# Mutating an antibody Fv against ribosomal protein bL19

The target was large ribosomal subunit protein bL19 from Thermus: MNRGALIKLVESRYVRTDLPEFRPGDTVRVSYKVKEGNRTRIQDFEGIVIRIRRNGFNTTFTVRKVSYGVGVERIFPLHSPLIQKIDIVQRGRARRAKLYFIRNLSDREIRRKLRADRKRIDQDRAAERAAKEEAQKAQEPKASQE

The starting Fv was: VH: QVQLTESGPGLVAPSQSLSITCTVSGFSLTNDDYHWVRQPPGKGLEWLVVILENGKEAYNSALKSRLSISKDNSKSQVFLKMNSLQTDDTAMYYCARDEAMEYWGQGTTLTVSS VL: DIELTQSPATLSVTPGDSVSLSCRASQSVGTYLHWYQQKSHESPRLLIKYANTLESGIPSRFSGSGSGTDFTLSINSVETEDFGMYFCQQNLGSPPTFGGGTKLEIK

Computed backbone of the complex, before any changes:
């Protein structure tokens, strides 16, 4: 077994399955760990996903926001243990996999081109209701079931 | 522990330039944003400028022609320069870290007076 | 610029009272609204970030609520160390801006 194959075998054990699915055009909030001396701090980065580069364990995604009137982009390794969580803030409708054109648009123009994806928003709401109902059932007495 | 410490000249004459330094102890500058914010005596807070983790800068437009910000990652220092000082630039000057300005230094007082 | 209007300008209370401080934005800032405390001769101290997230090390008697244009900082059972100035700050718009503050003082 060559070194590359061994590394891939080890890496497959650390693939994350706890993160939500998202697409270019979605607005996400990435909460990630930052070390400060002996302590770890959680830092949030909220913006539009403009690219997902799929490469197995080495999959990355790029998030863009405007901060203080300046465009800021970060590239996150999807399976990094430094990512604490990813929240979906808004589902956006995009016809392209790479949204680099957003870099040159105002906020108004971005809202026009990345309209809310009602279908996926409704699916998320339905999934949330189902998960809440299942959690509620798990907390109830189960005398009728046994 | 992250600590921010400002240092500056204290007293400066009108029309001169301000140069103040924020020293960040125990941490590299490369992963965060750094701001300068000022507070005139008895008044509110006014944001001046930020240097982002990627090196980009953003300025308060009313003051942009007089301000510059820079950093030295090897010294863990952030610098504010302000030209053409007037008496109404008298204030406490703070550096602050991250997007929500979670960490603040103790501030350094600047008095602009003849 | 996005203007933040804080009210009341001054709030006089007795220790043990519960209070609410208001911050209203001239246009929506989403949840990008943060609350700070500043005691006399001290630097600002972050209390609440992103409208409702309590900063680590801040007592649980502090809470924040609101989104869009109307935001509230609540202090349940004010303690003597809570007296001082309170500021809101928004960083959705450019430039980031601060409110004029609310002074919380002993009655």
């Amino acid at each position: 077994m060559n070194r590359g194959a061994l590394i891939k075998l080890v890496e497959s054990r650390y693939v994350r399955t706890d993160l939500p699915e998202f697409r270019p055009g979605d607005t996400v909030r990435v909460s990630y760990k930052v070390k400060e001396g002996n302590r770890t701090r959680i830092q949030d980065f909220e913006g539009i996903v403009i690219r997902i580069r799929r490469n197995g364990f080495n999959t990355t995604f790029t998030v863009r926001k405007v901060s203080y009137g300046v465009g800021v982009e970060r590239i996150f390794p999807l399976h990094s243990p430094l990512i604490q969580k990813i929240d979906i803030v808004q589902r956006g409708r995009a016809r392209r996999a790479k949204l680099y054109f957003i870099r040159n648009l105002s906020d108004r123009e971005i809202r026009r081109k990345l309209r809310a994806d009602r279908k996926r928003i409704d699916q998320d709401r339905a999934a949330e209701r189902a998960a809440k109902e299942e959690a509620q059932k798990a907390q109830e007495p189960k005398a009728s079931q046994e | 522990q992250v600590q921010l410490t400002e240092s500056g000249p204290g007293l400066v004459a009108p029309s001169q330039s301000l140069s103040i330094t924020c020293t960040v102890s125990g941490f590299s500058l490369t992963n965060d944003d750094y701001h300068w914010v000022r507070q005139p005596p008895g008044k509110g807070l006014e944001w001046l400028v930020v240097i982002l983790e990627n090196g980009k800068e953003a300025y308060n437009s009313a003051l942009k022609s007089r301000l510059s910000i820079s950093k030295d990652n090897s010294k863990s220092q952030v610098f504010l320069k302000m030209n053409s000082l007037q008496t109404d630039d008298t204030a406490m000057y703070y550096c602050a870290r991250d997007e929500a300005m979670e960490y603040w230094g103790q501030g350094t007082t600047l008095t602009v007076s003849s | 610029d996005i203007e933040l209007t804080q009210s009341p300008a001054t709030l006089s209370v007795t220790p043990g009272d519960s209070v609410s401080l208001s911050c209203r934005a001239s246009q929506s800032v989403g949840t990008y609204l943060h609350w700070y405390q500043q005691k006399s001769h001290e630097s600002p101290r972050l209390l609440i970030k992103y409208a409702n997230t309590l900063e680590s090390g801040i007592p649980s008697r502090f809470s924040g609520s609101g989104s869009g244009t109307d935001f509230t900082l609540s202090i349940n059972s004010v303690e003597t160390e809570d007296f001082g100035m309170y500021f809101c700050q928004q960083n959705l718009g450019s430039p980031p801006t601060f409110g004029g503050g609310t002074k919380l003082e002993i009655k």

The site lay on the target's strands and the loop containing Tyr68. Initially, heavy His35, Val50, Leu52 and Ala58 and light Ser94 and Pro96 surrounded that tyrosine, while the heavy chain formed salt bridges with target Glu36, Arg41, Lys65 and Arg74.

All structures and binding outcomes here are computational predictions, with nothing measured. Residues are numbered sequentially along each chain, and "the baseline" means the best design at that point.

## Step 1: Heavy 54 and 57

Mutating heavy Asn54 to Arg and heavy Glu57 to Tyr left predicted affinity about the same. In CDR-H2, position 54 had no consistent target contact with either side chain, and position 57 only grazed target Val70. New contacts elsewhere, with target Val72 and Arg74, brought no net benefit, and the baseline stayed.

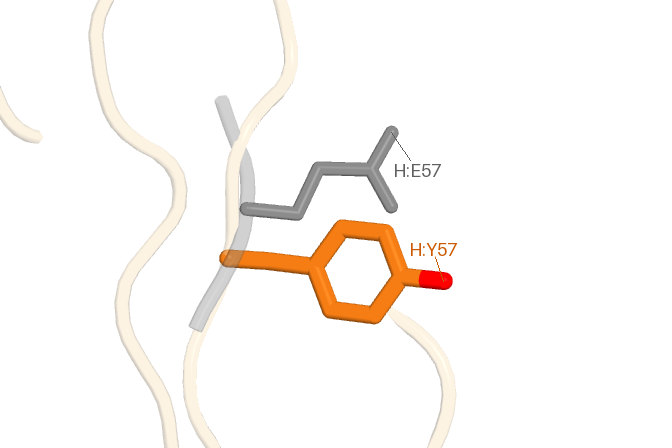
Heavy Glu57 to Tyr, with the old side chain gray and the new one orange; target residues, blue in close-ups, are too distant to appear here. The close-ups each come from a single predicted structure, whose polar contacts are dashed; the discussion ignores those that don't recur across predictions.

## Step 2: Heavy 58 and 102

Heavy Ala58 to Val with heavy Glu102 to Gln came out ahead in the prediction and became the baseline. Position 58 in CDR-H2 rested against target Tyr68 before and after, with valine offering more nonpolar surface. Position 102 in CDR-H3 had no stable contact in either form.

Heavy Asp33 gained a hydrogen bond and packing with target Tyr68, while light Ser94 lost its hold on that residue. A better fit around the ring is plausible, though neither mutation was tested alone.

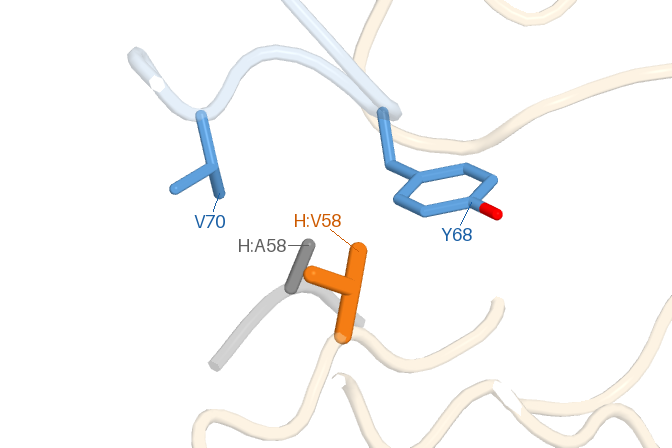
Heavy Ala58 to Val beside target Tyr68 and Val70.

## Step 3: Heavy 98 and light 91

With heavy Asp98 to Asn and light Asn91 to Ile, the modelled interaction hardly changed, so neither was kept. Heavy 98 in CDR-H3 remained at the fringe of target Tyr68. Light 91 in CDR-L3 stopped packing against that tyrosine but kept its backbone hydrogen bond to it, a bond that needs no particular side chain.

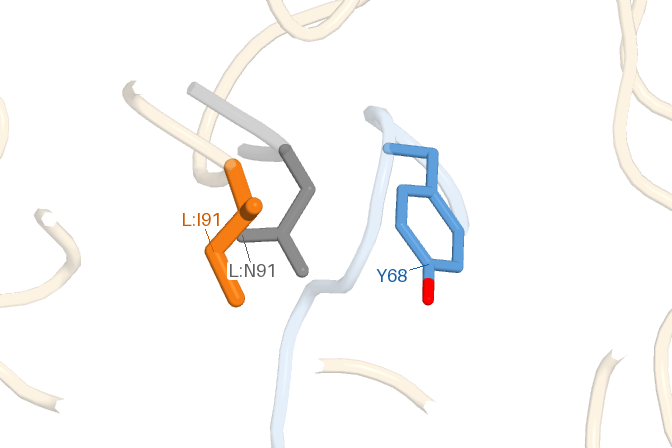
Light Asn91 to Ile beside target Tyr68.

## Step 4: Heavy 32 and light 91

Predicted affinity was higher after mutating heavy Asp32 to Tyr and light Asn91 to Ser, and both were carried forward. In CDR-H1, position 32 exchanged a salt bridge to target Arg41 and a hydrogen bond to target Gln43 for a hydrogen bond to target Glu36.

Light Ser91 gave up packing against target Tyr68 but retained the backbone bond, and light Leu92 gained its own. The smaller serine may have helped the backbones pair, but its effect cannot be separated from the tyrosine's.

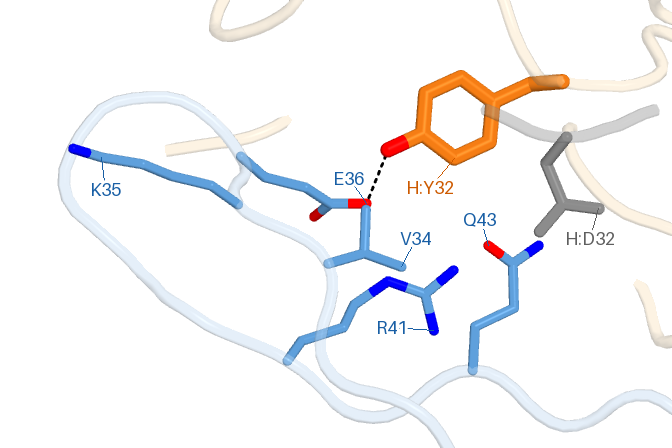
Heavy Asp32 to Tyr near target Val34, Glu36, Arg41 and Gln43.

## Step 5: Light 32

Light Tyr32 to Ser made the modelled interaction stronger and joined the baseline. The CDR-L1 tyrosine had hydrogen-bonded to the backbone of target Glu46 and leaned on target Lys65, whereas serine made no lasting contact. Meanwhile, heavy Tyr103 replaced heavy Tyr32 as a hydrogen-bond partner of target Glu36.

The contacts, mostly losses, do not explain the gain. Perhaps the bulky ring had hindered the light chain's approach.

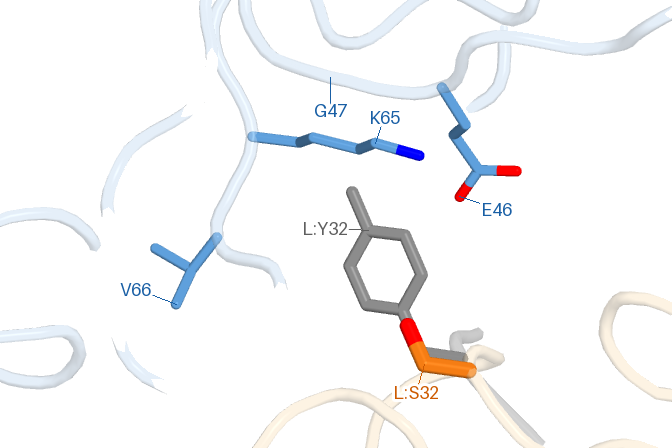
Light Tyr32 to Ser near target Glu46, Lys65 and Val66.

## Step 6: Light 49 and 92

Light Lys49 to Gln plus light Leu92 to Met finished level in the prediction, leaving the baseline unchanged. Framework Lys49 had placed a positive charge near target Arg41; glutamine removed it but only brushed target Ile42 and Gln43. In CDR-L3, methionine preserved leucine's packing against target Val66 and the backbone bonds to target Tyr68 and Gly69, as befits a similarly sized hydrophobic residue.

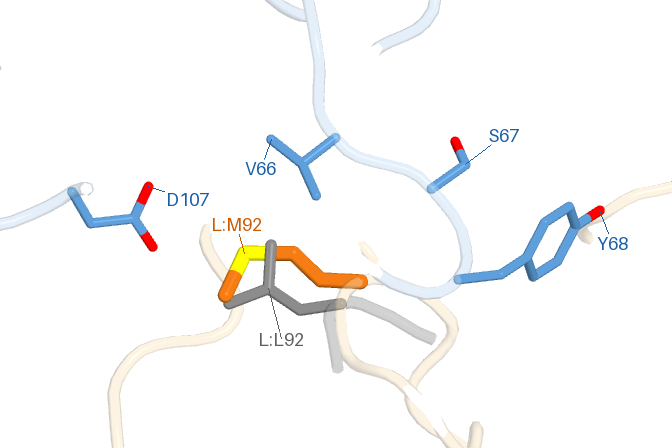
Light Leu92 to Met with target Val66, Ser67, Tyr68 and Asp107.

## Step 7: Heavy 33 and 56

Heavy Asp33 to Val with heavy Lys56 to Phe gave far lower predicted affinity and was discarded. Asp33 in CDR-H1 had both hydrogen-bonded to and packed against target Tyr68, which valine scarcely reached. Position 56 in CDR-H2 stayed against target Val70.

Putting a branched, nonpolar group where the tyrosine had a polar partner was a likely cost, although the new phenylalanine may also have contributed.

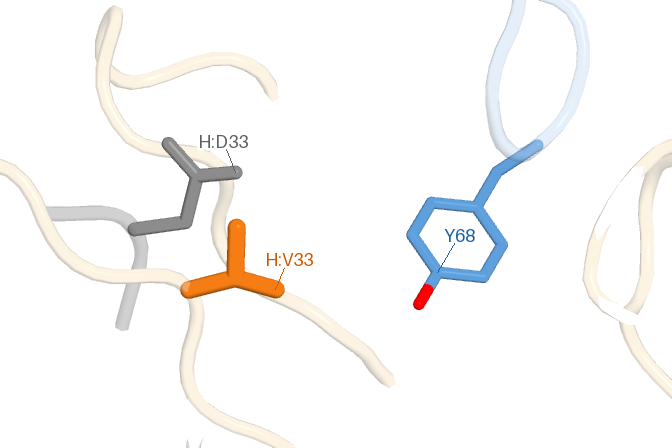
Heavy Asp33 to Val beside target Tyr68.

## Step 8: Heavy 33 and 53, light 92

Together, heavy Asp33 to His, heavy Glu53 to Asp and light Leu92 to Ile were expected to reduce affinity and were not kept. Histidine, though polar, lost the hydrogen bond and close packing with target Tyr68. The shorter Asp53 in CDR-H2 lost the salt bridge to target Arg74, while light Ile92 retained leucine's contacts. Heavy 33 was again a suspect, suggesting that shape mattered there as well as polarity.

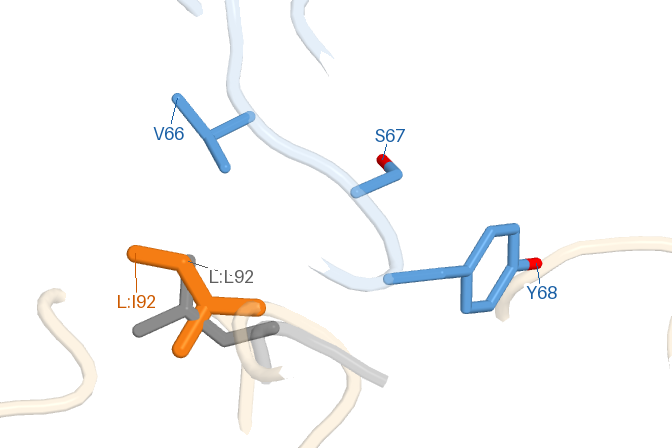
Light Leu92 to Ile with target Val66, Ser67 and Tyr68.

## Step 9: Heavy 33 and 52, light 96

Predicted affinity held roughly steady with heavy Asp33 to Gly, heavy Leu52 to Met and light Pro96 to Ile, so the baseline stood. Glycine lost contact with target Tyr68. Heavy Met52 kept leucine's packing on that ring and also reached target Val70, while light Ile96 lay against the ring as proline had.

The heavy Asp33 hydrogen bond was therefore dispensable in this combination. Added packing may have compensated, or glycine may have avoided an awkward fit imposed by valine and histidine.

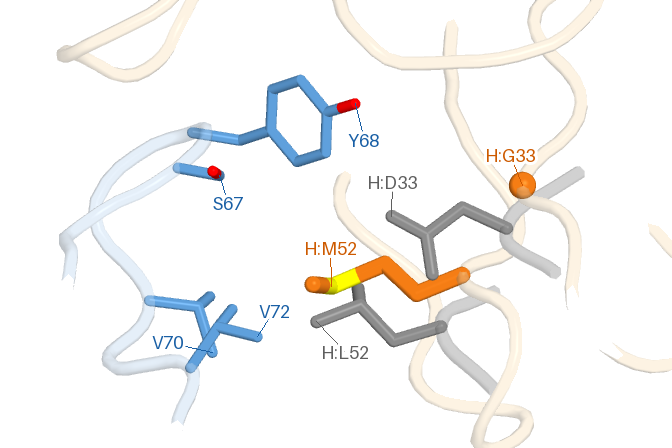
Heavy Leu52 to Met and heavy Asp33 to Gly near target Ser67, Tyr68, Val70 and Val72.

## Step 10: Light 50 and 92

The modelled interaction got weaker with light Tyr50 to Phe and light Leu92 to Ala, and both were dropped. Position 50 in CDR-L2 only skimmed target Lys65, with or without its hydroxyl. Light Ala92 kept the backbone bond to target Gly69 but lost the one to target Tyr68, along with the packing against target Val66. Since Leu, Met and Ile all preserved those contacts, a larger hydrophobic side chain probably helped seat this backbone.

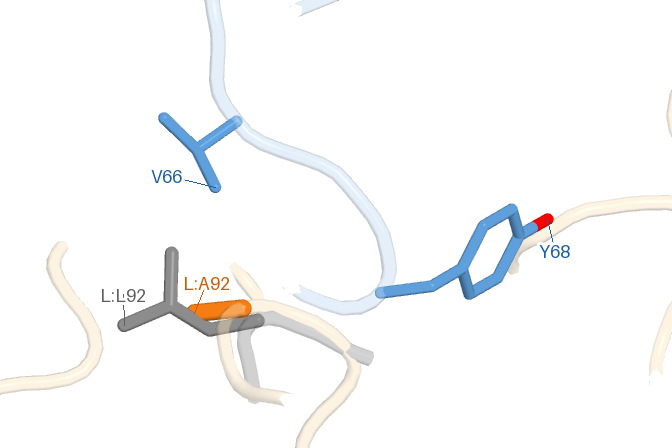
Light Leu92 to Ala near target Val66 and Tyr68.

## Step 11: Heavy 53, light 31 and 49

Heavy Glu53 to Asp, light Thr31 to Ser and light Lys49 to Gln were together expected to enhance affinity and became the baseline. Heavy 53 again lost its salt bridge to target Arg74, and light 31 in CDR-L1 kept its hydrogen bond to target Glu46.

Light Gln49 removed the like-charge pairing with target Arg41, and this time its amide hydrogen-bonded to target Gln43 and the backbone of target Ile42 and Asp44. Light Tyr50 and Asn52 also bonded to target Arg29. This network plausibly helped, but the same glutamine brought no net gain in step 6, so context seemed to matter.

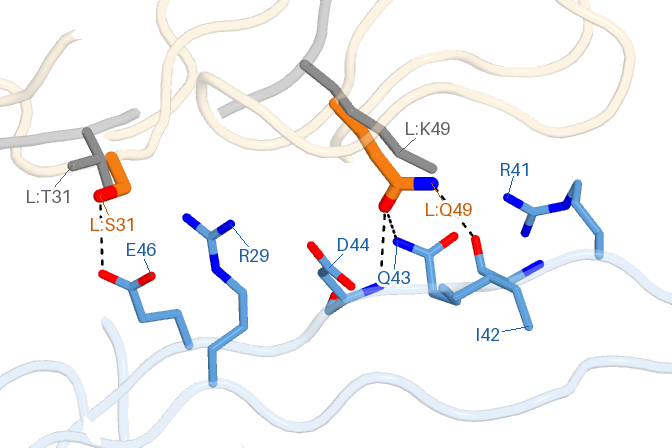
Light Lys49 to Gln and light Thr31 to Ser with target Arg29, Arg41, Ile42, Gln43, Asp44 and Glu46.

## Step 12: Heavy 52

Heavy Leu52 to Arg came out far behind in the prediction and was rejected. Arginine still lay against target Tyr68 and added a hydrogen bond to target Ser67, but heavy Asp33 lost both its bond and its packing with the tyrosine. Methionine had been tolerated here in step 9, so arginine's charge and greater size probably disturbed the pocket around the ring.

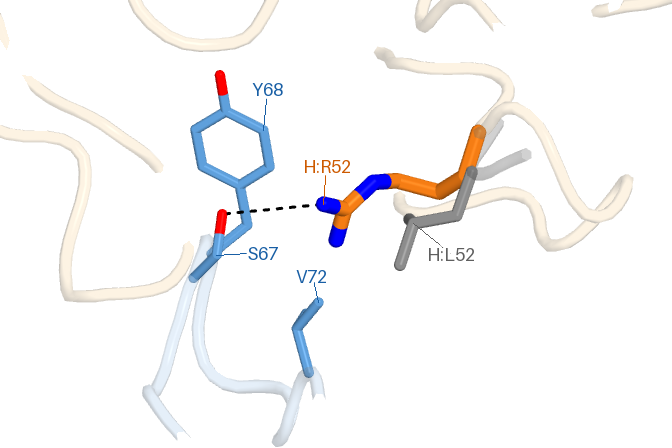
Heavy Leu52 to Arg near target Ser67, Tyr68 and Val72.

## Step 13: Heavy 32, light 56 and 91

Mutating heavy Tyr32 to Leu, light Ser56 to Asn and light Ser91 to Asn lowered predicted affinity, so none was retained. Heavy 32 stayed peripheral, shifting from target Val34 and Glu36 toward Gln43. Light 56 in CDR-L2 lost its packing against target Arg41, while light Asn91 regained packing against target Tyr68.

Light Gln49 also lost its hydrogen bonds to the target strand. That may have outweighed new heavy-chain contacts with target Arg41, though no single mutation could be blamed.

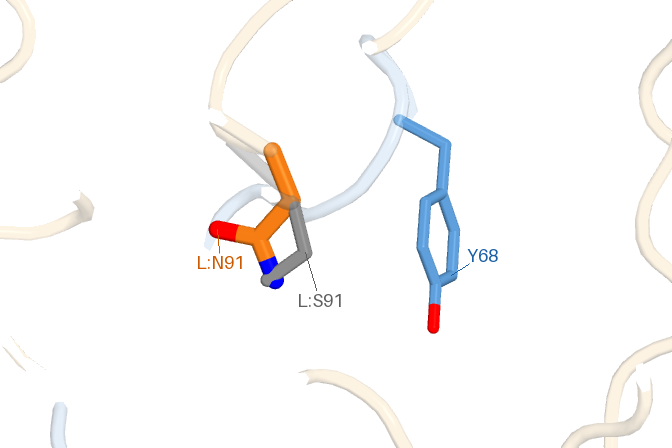
Light Ser91 to Asn beside target Tyr68.

## Step 14: Heavy 99

Heavy Glu99 to Met weakened the modelled interaction, and the baseline was kept. This CDR-H3 glutamate had formed a salt bridge with target Lys65, hydrogen-bonded to target Ser67 and packed against target Tyr68. Methionine retained the backbone bond to the tyrosine and rested against the lysine, but nonpolar contact apparently could not replace the carboxylate's interactions.

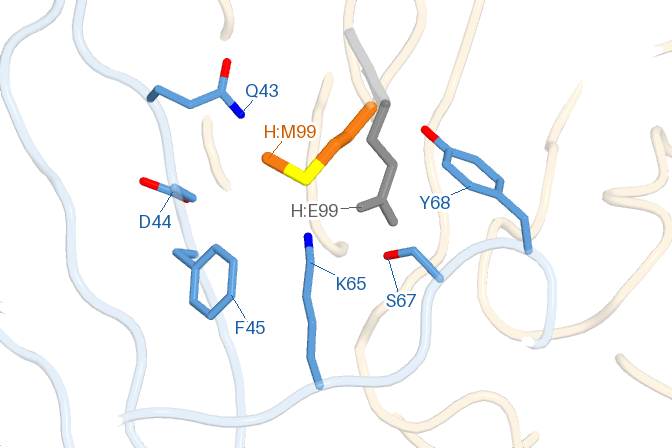
Heavy Glu99 to Met among target residues including Lys65, Ser67 and Tyr68.

## What the predictions favor

The best design came from step 11: VH: QVQLTESGPGLVAPSQSLSITCTVSGFSLTNYDYHWVRQPPGKGLEWLVVILDNGKEVYNSALKSRLSISKDNSKSQVFLKMNSLQTDDTAMYYCARDEAMQYWGQGTTLTVSS VL: DIELTQSPATLSVTPGDSVSLSCRASQSVGSSLHWYQQKSHESPRLLIQYANTLESGIPSRFSGSGSGTDFTLSINSVETEDFGMYFCQQSLGSPPTFGGGTKLEIK

It carried heavy Tyr32, Asp53, Val58 and Gln102, with light Ser31, Ser32, Gln49 and Ser91. Its predicted affinity was far higher than the starting design's, with moderate confidence in the modelled interface.

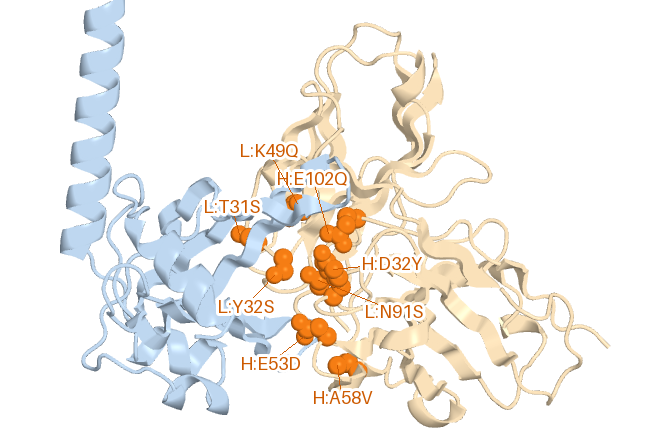
The final complex, with the target pale blue, the binder pale orange and side chains that differ from the start as orange spheres.

The predictions favored enclosing target Tyr68 with hydrophobic residues at heavy 50 and 52 and light 96, alongside hydrogen-bonding heavy Asp33 and His35. They also favored an acidic heavy 99 facing target Lys65, and a sizeable hydrophobic light 92 against target Val66, with the CDR-L3 backbone paired to target Tyr68 and Gly69.

Along the strands, the preferred design had a small light 32, a neutral amide at light 49, polar CDR-L2 partners for target Arg29, Arg41 and Asp44, and heavy Arg97 and Tyr103 meeting target Glu36.

The clearest things to avoid were arginine at heavy 52 and a nonpolar replacement for heavy Glu99. Valine or histidine at heavy 33 and alanine at light 92 also looked unfavorable, though these were only tested alongside other mutations.